The target is antibiotic biosynthesis monooxygenase from Alphaproteobacteria: MTLKIIVMIETKPGQRAACVEALKRLFDRLSVNPDSLNTKVLLGVDDTGVALVEEWNMTPDAFGRFMANDPAYATFEIEAGAMIAARHVLLSAGEPTWQHQG

The starting binder is a nanobody, numbered sequentially along its chain: QVQLVETGGGLVQAGGSLRLSCAASGNISSIMMMGWYRQAPGKQRELVAAIFQGGIAAYADSVQGRFTISRDNAKNAVYLQMNSLTPEDTAVYFCNALYWDRGRYYTLRDYWGQGTQVTVSS

Here is the predicted structure of the unmutated complex.
């Protein structure tokens, strides 16, 4: 089952570049897990926005338990938790409700 | 909803100890991480210690070996034991919970306490 994850992060002023470097380290650590299928890190057009687009071979419940128990996320929070002003995570598991072929 | 109630701050002399407590109300199983941040005057808020639901704990380098975070799952509470305190530990300490909201869309949210003052005198 393919899980889609969209993360929206607003960093504190001046801290976006450091936060992105911490995110790269996080996903380097996670990439050894074969259930991590791909991850994209996108910069917002402003100077504090970061978006993540992730795909995982997990159910939503399995991902929640994985995130709660894997030390890579603890390391990320040490490195970057204080740089983040707001974050939102959306998990989607299922077929697209609508899709355009173009 | 999650509410965080902090206790245990105060004034202590250098070399002394304090124990901070933070209790979370709400759905216990939705809390992925609880921890402590601190902010000294004129400085940015920094992570001090965090403990994940699975029991993994993490510490800032500046407190490693002196501070211990622990979790009481039955009380939905986290504790920070602070030993060998120095004036550099003086700050407002904030309890934080990273909460896994359980709708059809899982949303991860930060919740913050109001903070408790820790003052370490020479």
């Amino acid at each position: 089952m393919t899980l889609k994850i969209i993360v929206m992060i607003e960093t504190k002023p001046g801290q976006r570049a450091a936060c992105v470097e911490a995110l790269k380290r996080l996903f380097d650590r996670l990439s050894v897990n074969p259930d991590s299928l791909n991850t994209k890190v996108l910069l917002g057009v402003d100077d504090t926005g970061v978006a993540l687009v992730e795909e995982w071979n997990m159910t939503p419940d399995a991902f929640g338990r994985f995130m709660a128990n894997d030390p890579a996320y603890a390391t990320f929070e040490i490195e970057a938790g204080a740089m983040i002003a707001a974050r939102h995570v959306l998990l989607s598991a299922g077929e697209p409700t609508w899709q355009h072929q173009g | 909803q999650v509410q965080l109630v902090e206790t245990g701050g105060g004034l202590v002399q250098a070399g002394g100890s304090l124990r901070l407590s933070c209790a979370a109300s709400g759905n216990i199983s939705s809390i992925m991480m609880m921890g402590w941040y601190r902010q000294a005057p004129g400085k940015q808020r920094e992570l001090v210690a965090a403990i994940f639901q699975g029991g993994i704990a993490a510490y800032a380098d500046s407190v490693q070996g002196r501070f211990t975070i622990s979790r009481d799952n039955a009380k939905n509470a986290v504790y920070l034991q602070m030993n060998s305190l120095t004036p550099e530990d003086t700050a407002v300490y904030f309890c934080n919970a990273l909460y896994w909201d359980r709708g059809r869309y899982y949303t991860l949210r930060d919740y913050w306490g109001q903070g408790t003052q820790v003052t370490v005198s020479s």

All structures and effects on binding described here are computational predictions, not measurements.

## Design 1: I56V

Following I56V, the binder is predicted to hold the target about as tightly as the starting nanobody, which remains the running best. In CDR2, Ile56 rests against target Asn69 and Pro71. Valine is one carbon smaller, but the variant cannot be placed reliably enough to say whether those contacts survive.

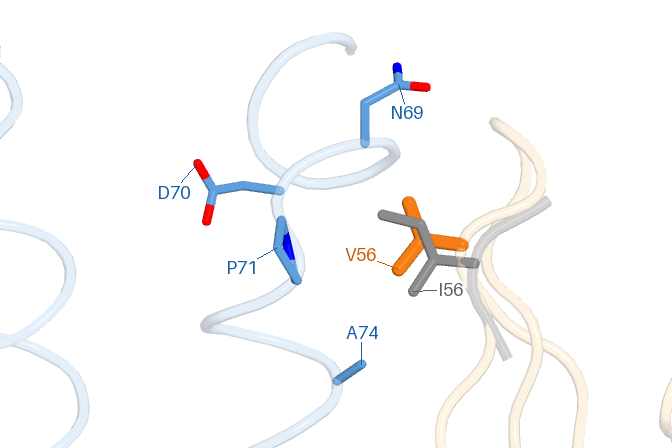
I56V, with the old side chain gray, the new one orange, and target Asn69, Asp70, Pro71 and Ala74 blue. In every panel, a dashed line is a polar contact in that particular model; the description keeps to bonds found in a majority of the models.

## Design 2: G54D

It would seem that G54D leaves predicted affinity lower. Gly54 in CDR2 just grazes target Ala68 and Asn69. The new pose is uncertain, though a charged side chain may be hard to accommodate where glycine has none.

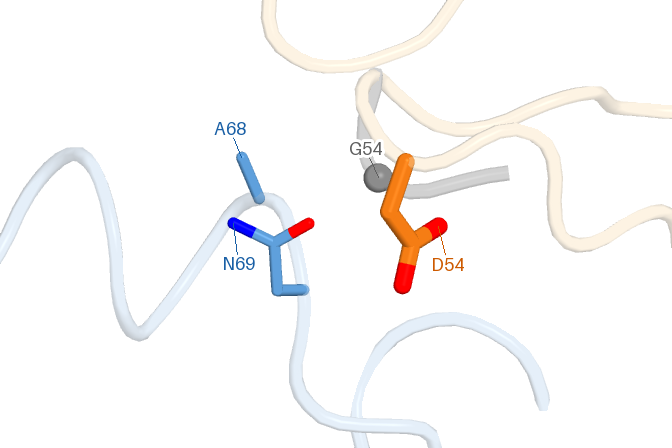
G54D beside target Ala68 and Asn69.

## Design 3: L98V and Y106H

The L98V, Y106H variant is modelled to bind less tightly than the running best. In CDR3, Leu98 lies against target Arg87, and Tyr106 against target Pro60 and Leu91. Both replacements are smaller and might sacrifice packing, but there is no dependable pose, and their effects cannot be separated.

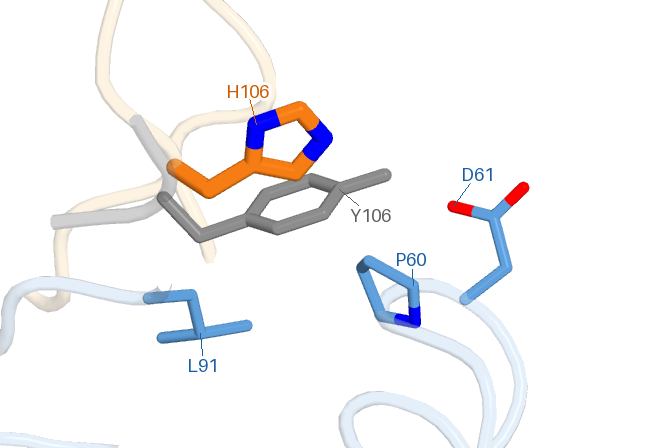
Y106H near target Pro60, Asp61 and Leu91.

## Design 4: M32Y and Q53S

Following M32Y and Q53S, the nanobody is expected to bind more tightly, and it becomes the running best. In CDR1, Tyr32 keeps methionine's contacts with target Met67 and Ala68 and adds a hydrogen bond to the Met67 backbone. CDR2 position 53 only brushes target Ala68 before and after.

Tyrosine's pairing of a ring with a hydroxyl plausibly suits this helical patch, although neither replacement is tested alone. Other contacts also shift: binder Leu108 gains packing on target Arg87, while binder Gln44 loses its hydrogen bond to target Gln15.

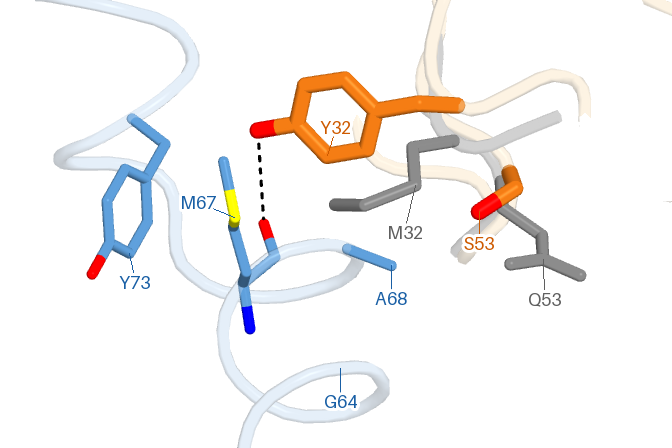
M32Y and Q53S with target Gly64, Met67, Ala68 and Tyr73.

## Design 5: Y32Q and L98Y

Together, Y32Q and L98Y appear to lower computed affinity. Glutamine removes the ring lying on target Met67 and Ala68, while tyrosine adds bulk where binder Leu98 skims target Glu77 and Arg87. Either could be costly, but the new contacts are unresolved.

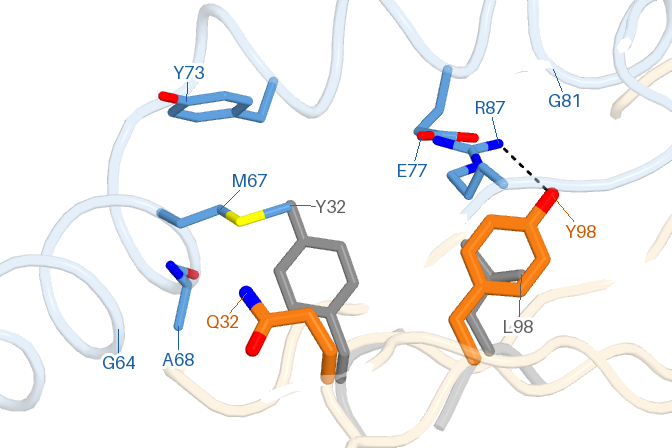
Y32Q and L98Y with target Met67, Ala68, Glu77 and Arg87.

## Design 6: Y32W and L108F

The complex with the Y32W, L108F variant is predicted to be weaker than with the running best. Tryptophan lacks the hydroxyl that binder Tyr32 offers the target backbone, and phenylalanine enlarges the CDR3 residue against target Arg87. Crowding is possible, though no trustworthy pose is available to show it.

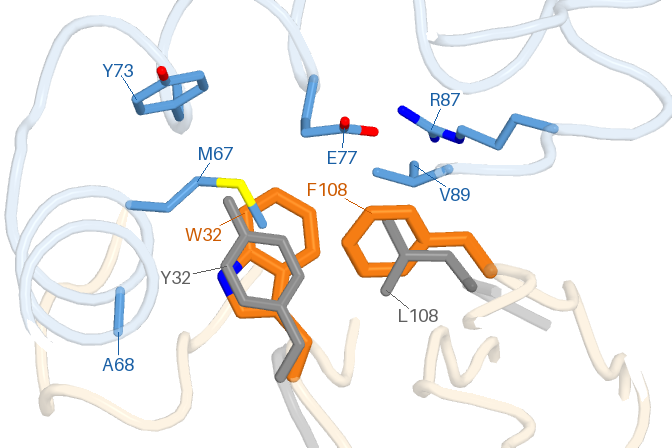
Y32W and L108F with target Met67, Ala68, Arg87 and Val89.

## Design 7: Y32F and F52K

Following Y32F and F52K, predicted binding is far weaker. Binder Phe32 cannot make tyrosine's side-chain hydrogen bond, and CDR2 acquires a charge where Phe52 meets target Ala74 and Glu77. Lysine might seem a natural partner for that glutamate, yet partly burying a charge can be expensive. With two replacements and an uncertain pose, this remains conjecture.

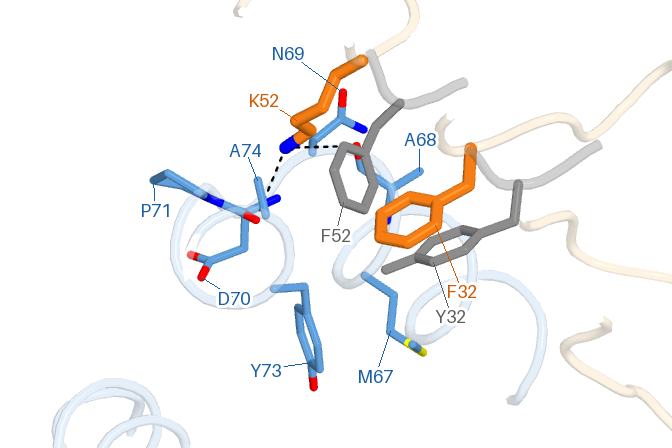
F52K and Y32F with target Met67, Ala68, Tyr73 and Ala74.

## Design 8: I56A

It would seem that I56A leaves modelled affinity lower. Binder Ile56 leans on target Asn69 in the running best, whereas Ala56 makes no consistent contact. In this setting, a lone methyl group apparently falls short of the target.

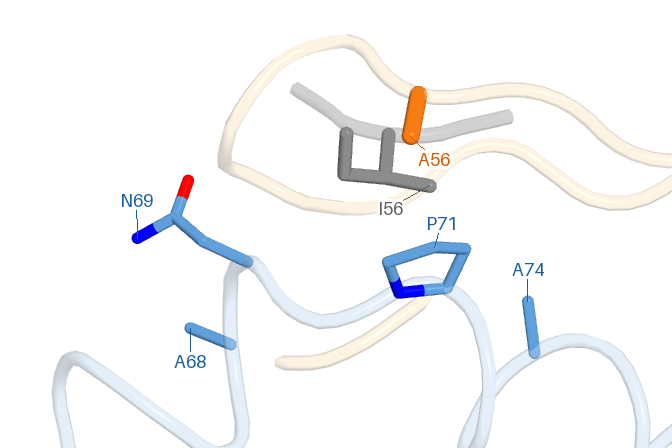
I56A near target Ala68, Asn69, Pro71 and Ala74.

## Design 9: F52L

The F52L variant is predicted to bind far more tightly than the running best, and takes its place. Binder Leu52 keeps the contact with target Ala74 but trades target Glu77 for Ala68. A branched, nonpolar side chain probably fits against these two small alanines better than a broad, rigid ring. Because the replacement is made alone, the gain can be assigned to it.

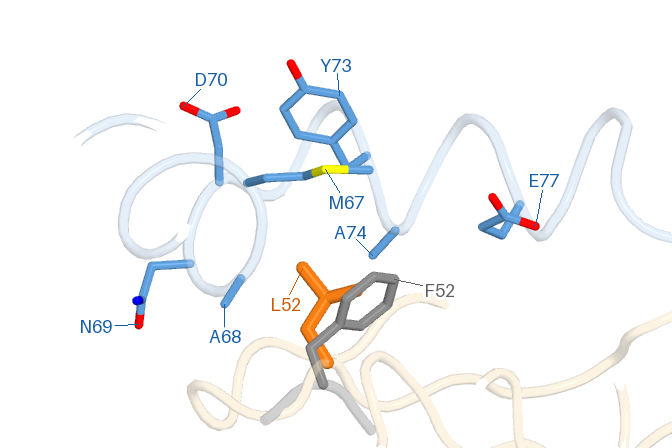
F52L among target Ala68, Tyr73, Ala74 and Glu77.

## Design 10: I56A alongside Leu52

Following I56A, this binder is expected to bind more tightly, and it becomes the running best. Binder Ile56 touches target Asn69 and Pro71, while Ala56 keeps only Pro71. Elsewhere, binder Met33, Ala58 and Leu98 gain contacts with target Ala74, Thr75 and Glu77, respectively, and binder Tyr37 loses target Ala82.

The same replacement is unfavorable in design 8, where the binder still has Phe52. Perhaps leucine lets CDR2 settle so that a small residue at 56 can reach the target. A replacement's value can depend on its neighbors.

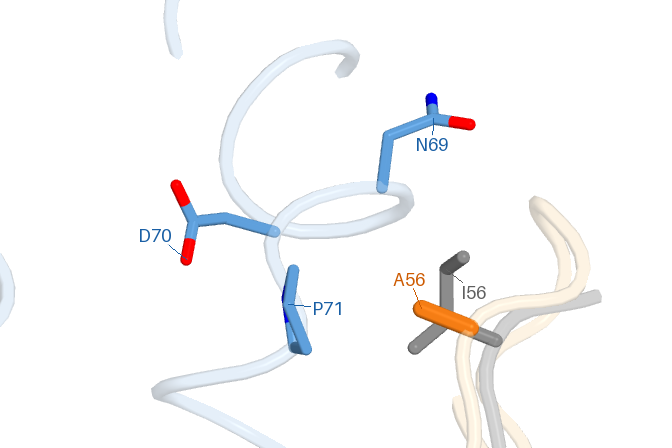
I56A with target Asn69, Asp70 and Pro71.

## Design 11: Y32L, G54Y and Y59F

The combination of Y32L, G54Y and Y59F appears to leave predicted affinity far lower. In the running best, Tyr32 contacts target Met67, Gly54 shares a backbone hydrogen bond with target Ala68, and CDR2's Tyr59 grazes target Ile78. A ring in place of glycine could disrupt that close backbone approach, consistent with G54D. However, the variant has no reliable pose, and all three replacements may contribute.

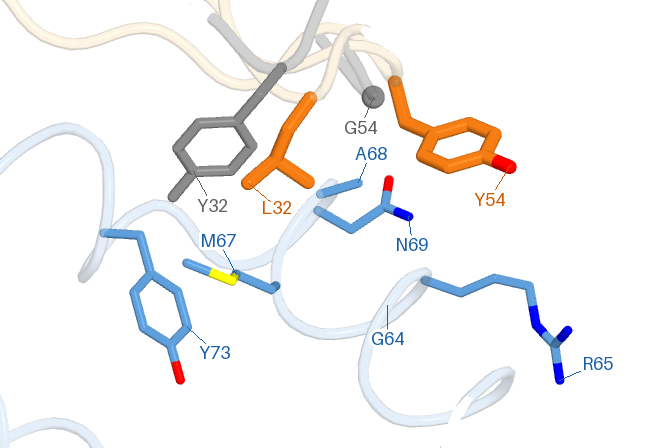
Y32L and G54Y with target Met67, Ala68 and Asn69.

## Design 12: T107E

The T107E variant is computed to bind about as tightly as the running best, which stays unchanged. At this CDR3 position, both threonine and glutamate rest against target His88 and hydrogen-bond to it. Preserving these interactions may explain why the added charge matters little.

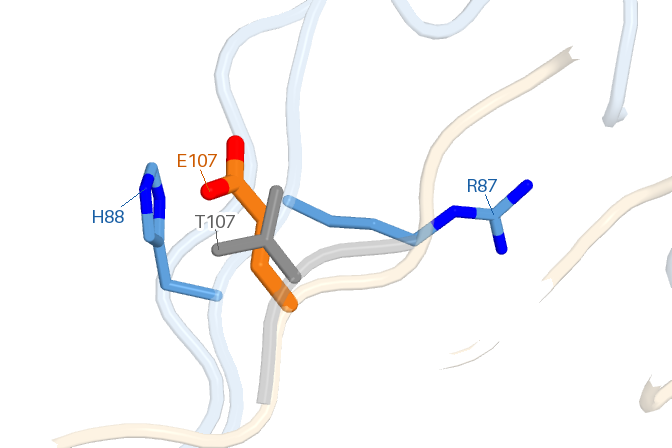
T107E beside target Arg87 and His88.

## Design 13: Y32E and A58L

Following Y32E and A58L, the binder is predicted to bind far less tightly. Glutamate substitutes a charge for the ring on target Met67, while leucine adds bulk where CDR2's Ala58 sits against target Ala74 and Thr75. Lost packing and crowding are both plausible, but the new arrangement is uncertain.

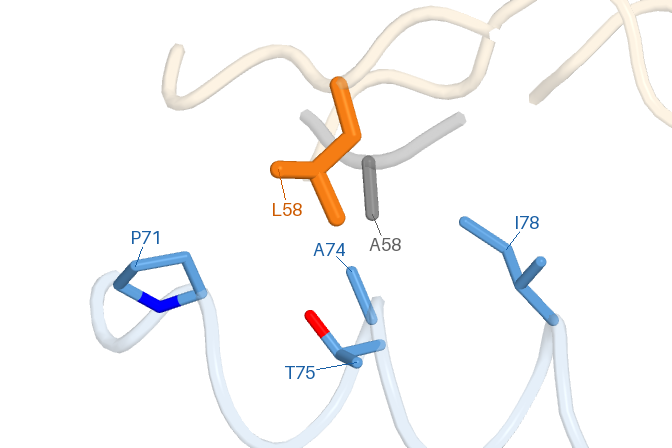
A58L near target Pro71, Ala74, Thr75 and Ile78.

## Design 14: A57M, Y106K and T107E

It would seem that A57M, Y106K and T107E leave computed affinity higher, and all three enter the running best. In CDR2, Met57 only brushes target Pro71 and Ala74, much as alanine brushes Ala74. Binder Lys106 keeps the backbone hydrogen bond with target Val89 but loses tyrosine's packing on target Leu91. Binder Glu107 stays against target His88 without threonine's hydrogen bond.

These local contacts do not explain the gain. It may arise elsewhere, since binder Tyr32 recovers its hydrogen bond to target Met67, and binder Tyr37 and Ala56 pick up target Ala82 and Asn69, although other contacts are lost.

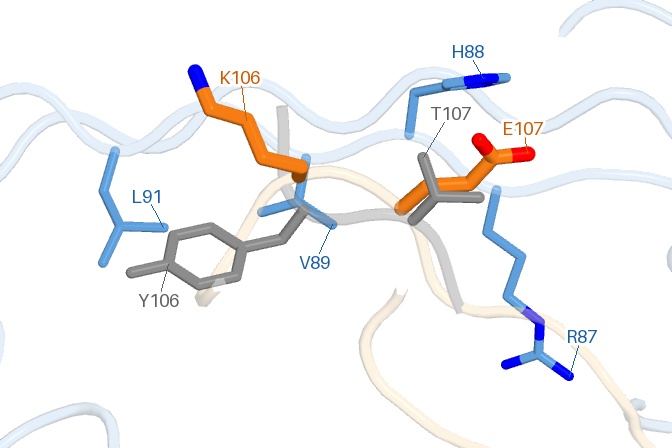
Y106K and T107E along target Arg87, His88, Val89 and Leu91.

## Design 15: S53F and M57F

The S53F, M57F variant forms a weaker predicted complex than the running best. Like the CDR2 residues they replace, Phe53 hardly reaches target Ala68, and Phe57 only skims target Pro71 and Ala74. The rings seem to add nonpolar surface without useful packing, and binder Tyr37 loses target Ala82.

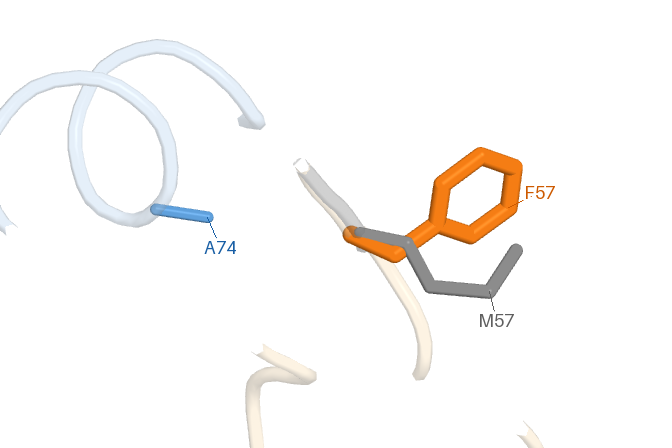
M57F near target Ala74.

## Design 16: M57L and W100I

Following M57L and W100I, binding is expected to weaken. Binder position 57 stays peripheral. In CDR3, Trp100 spans target Met67 on a helix and Val89 on a strand, whereas Ile100 merely grazes Met67. Losing that broad bridge is the likelier cause, though it is not tested alone.

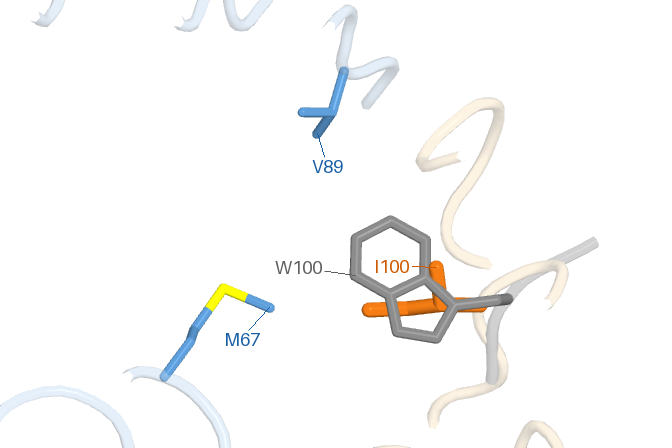
W100I with target Met67 and Val89.

## Design 17: Y32M and Y105P

Together, Y32M and Y105P appear to lower predicted affinity. Binder Met32 still touches target Met67 but loses the hydrogen bond. In CDR3, Tyr105 hydrogen-bonds to the backbone of target Gly64 and lies against Gly64 and Leu91, while Pro105 contacts target His88 instead. Either lost bond could matter, as could proline's constraint on the loop.

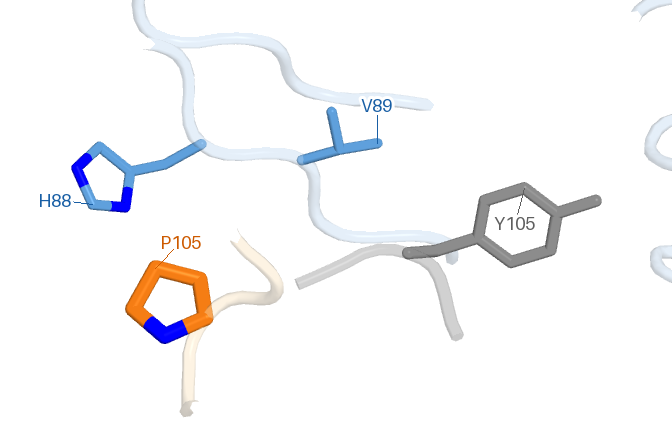
Y105P near target His88 and Val89, with the old binder laid onto the new pose.

## What the predictions favor

The overall best is design 14, predicted to bind far more tightly than the starting nanobody, with a confidently modelled interface. It carries M32Y, F52L, Q53S, I56A, A57M, Y106K and T107E.

Its sequence is: QVQLVETGGGLVQAGGSLRLSCAASGNISSIYMMGWYRQAPGKQRELVAAILSGGAMAYADSVQGRFTISRDNAKNAVYLQMNSLTPEDTAVYFCNALYWDRGRYKELRDYWGQGTQVTVSS

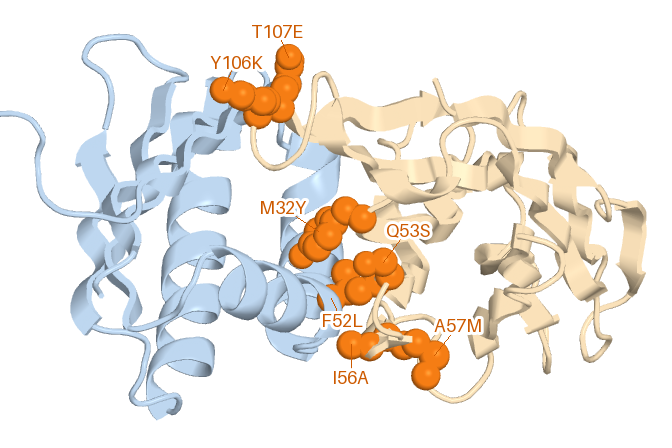
The final complex, with the target pale blue, the binder pale orange, and side chains that differ from the start as orange spheres.

Against the target's helices, the predictions favor a compact CDR2: leucine at 52, glycine at 54 and, once Leu52 is present, alanine at 56. Tyrosine at binder position 32 and alanine at 58 also appear preferred, though that evidence comes from combined replacements. Binder Met33, Tyr37 and Leu47, never varied, extend the packing across target Glu77, Ile78 and Ala82.

Along the target's strand, binder residues 106 and 108 pair their backbones with target Val89 and Arg87, while binder position 107 accepts threonine or glutamate. Large aromatic residues at binder positions 100 and 105 seem suited to bridging strand and helix, and binder Arg104 adds a salt bridge to target Asp61.

The predictions argue against charge at binder position 54 and, more tentatively, against charge at 32 or 52, bulk at 54 or 58, paired phenylalanines at 53 and 57, and removing the rings of Tyr32, Trp100 or Tyr105.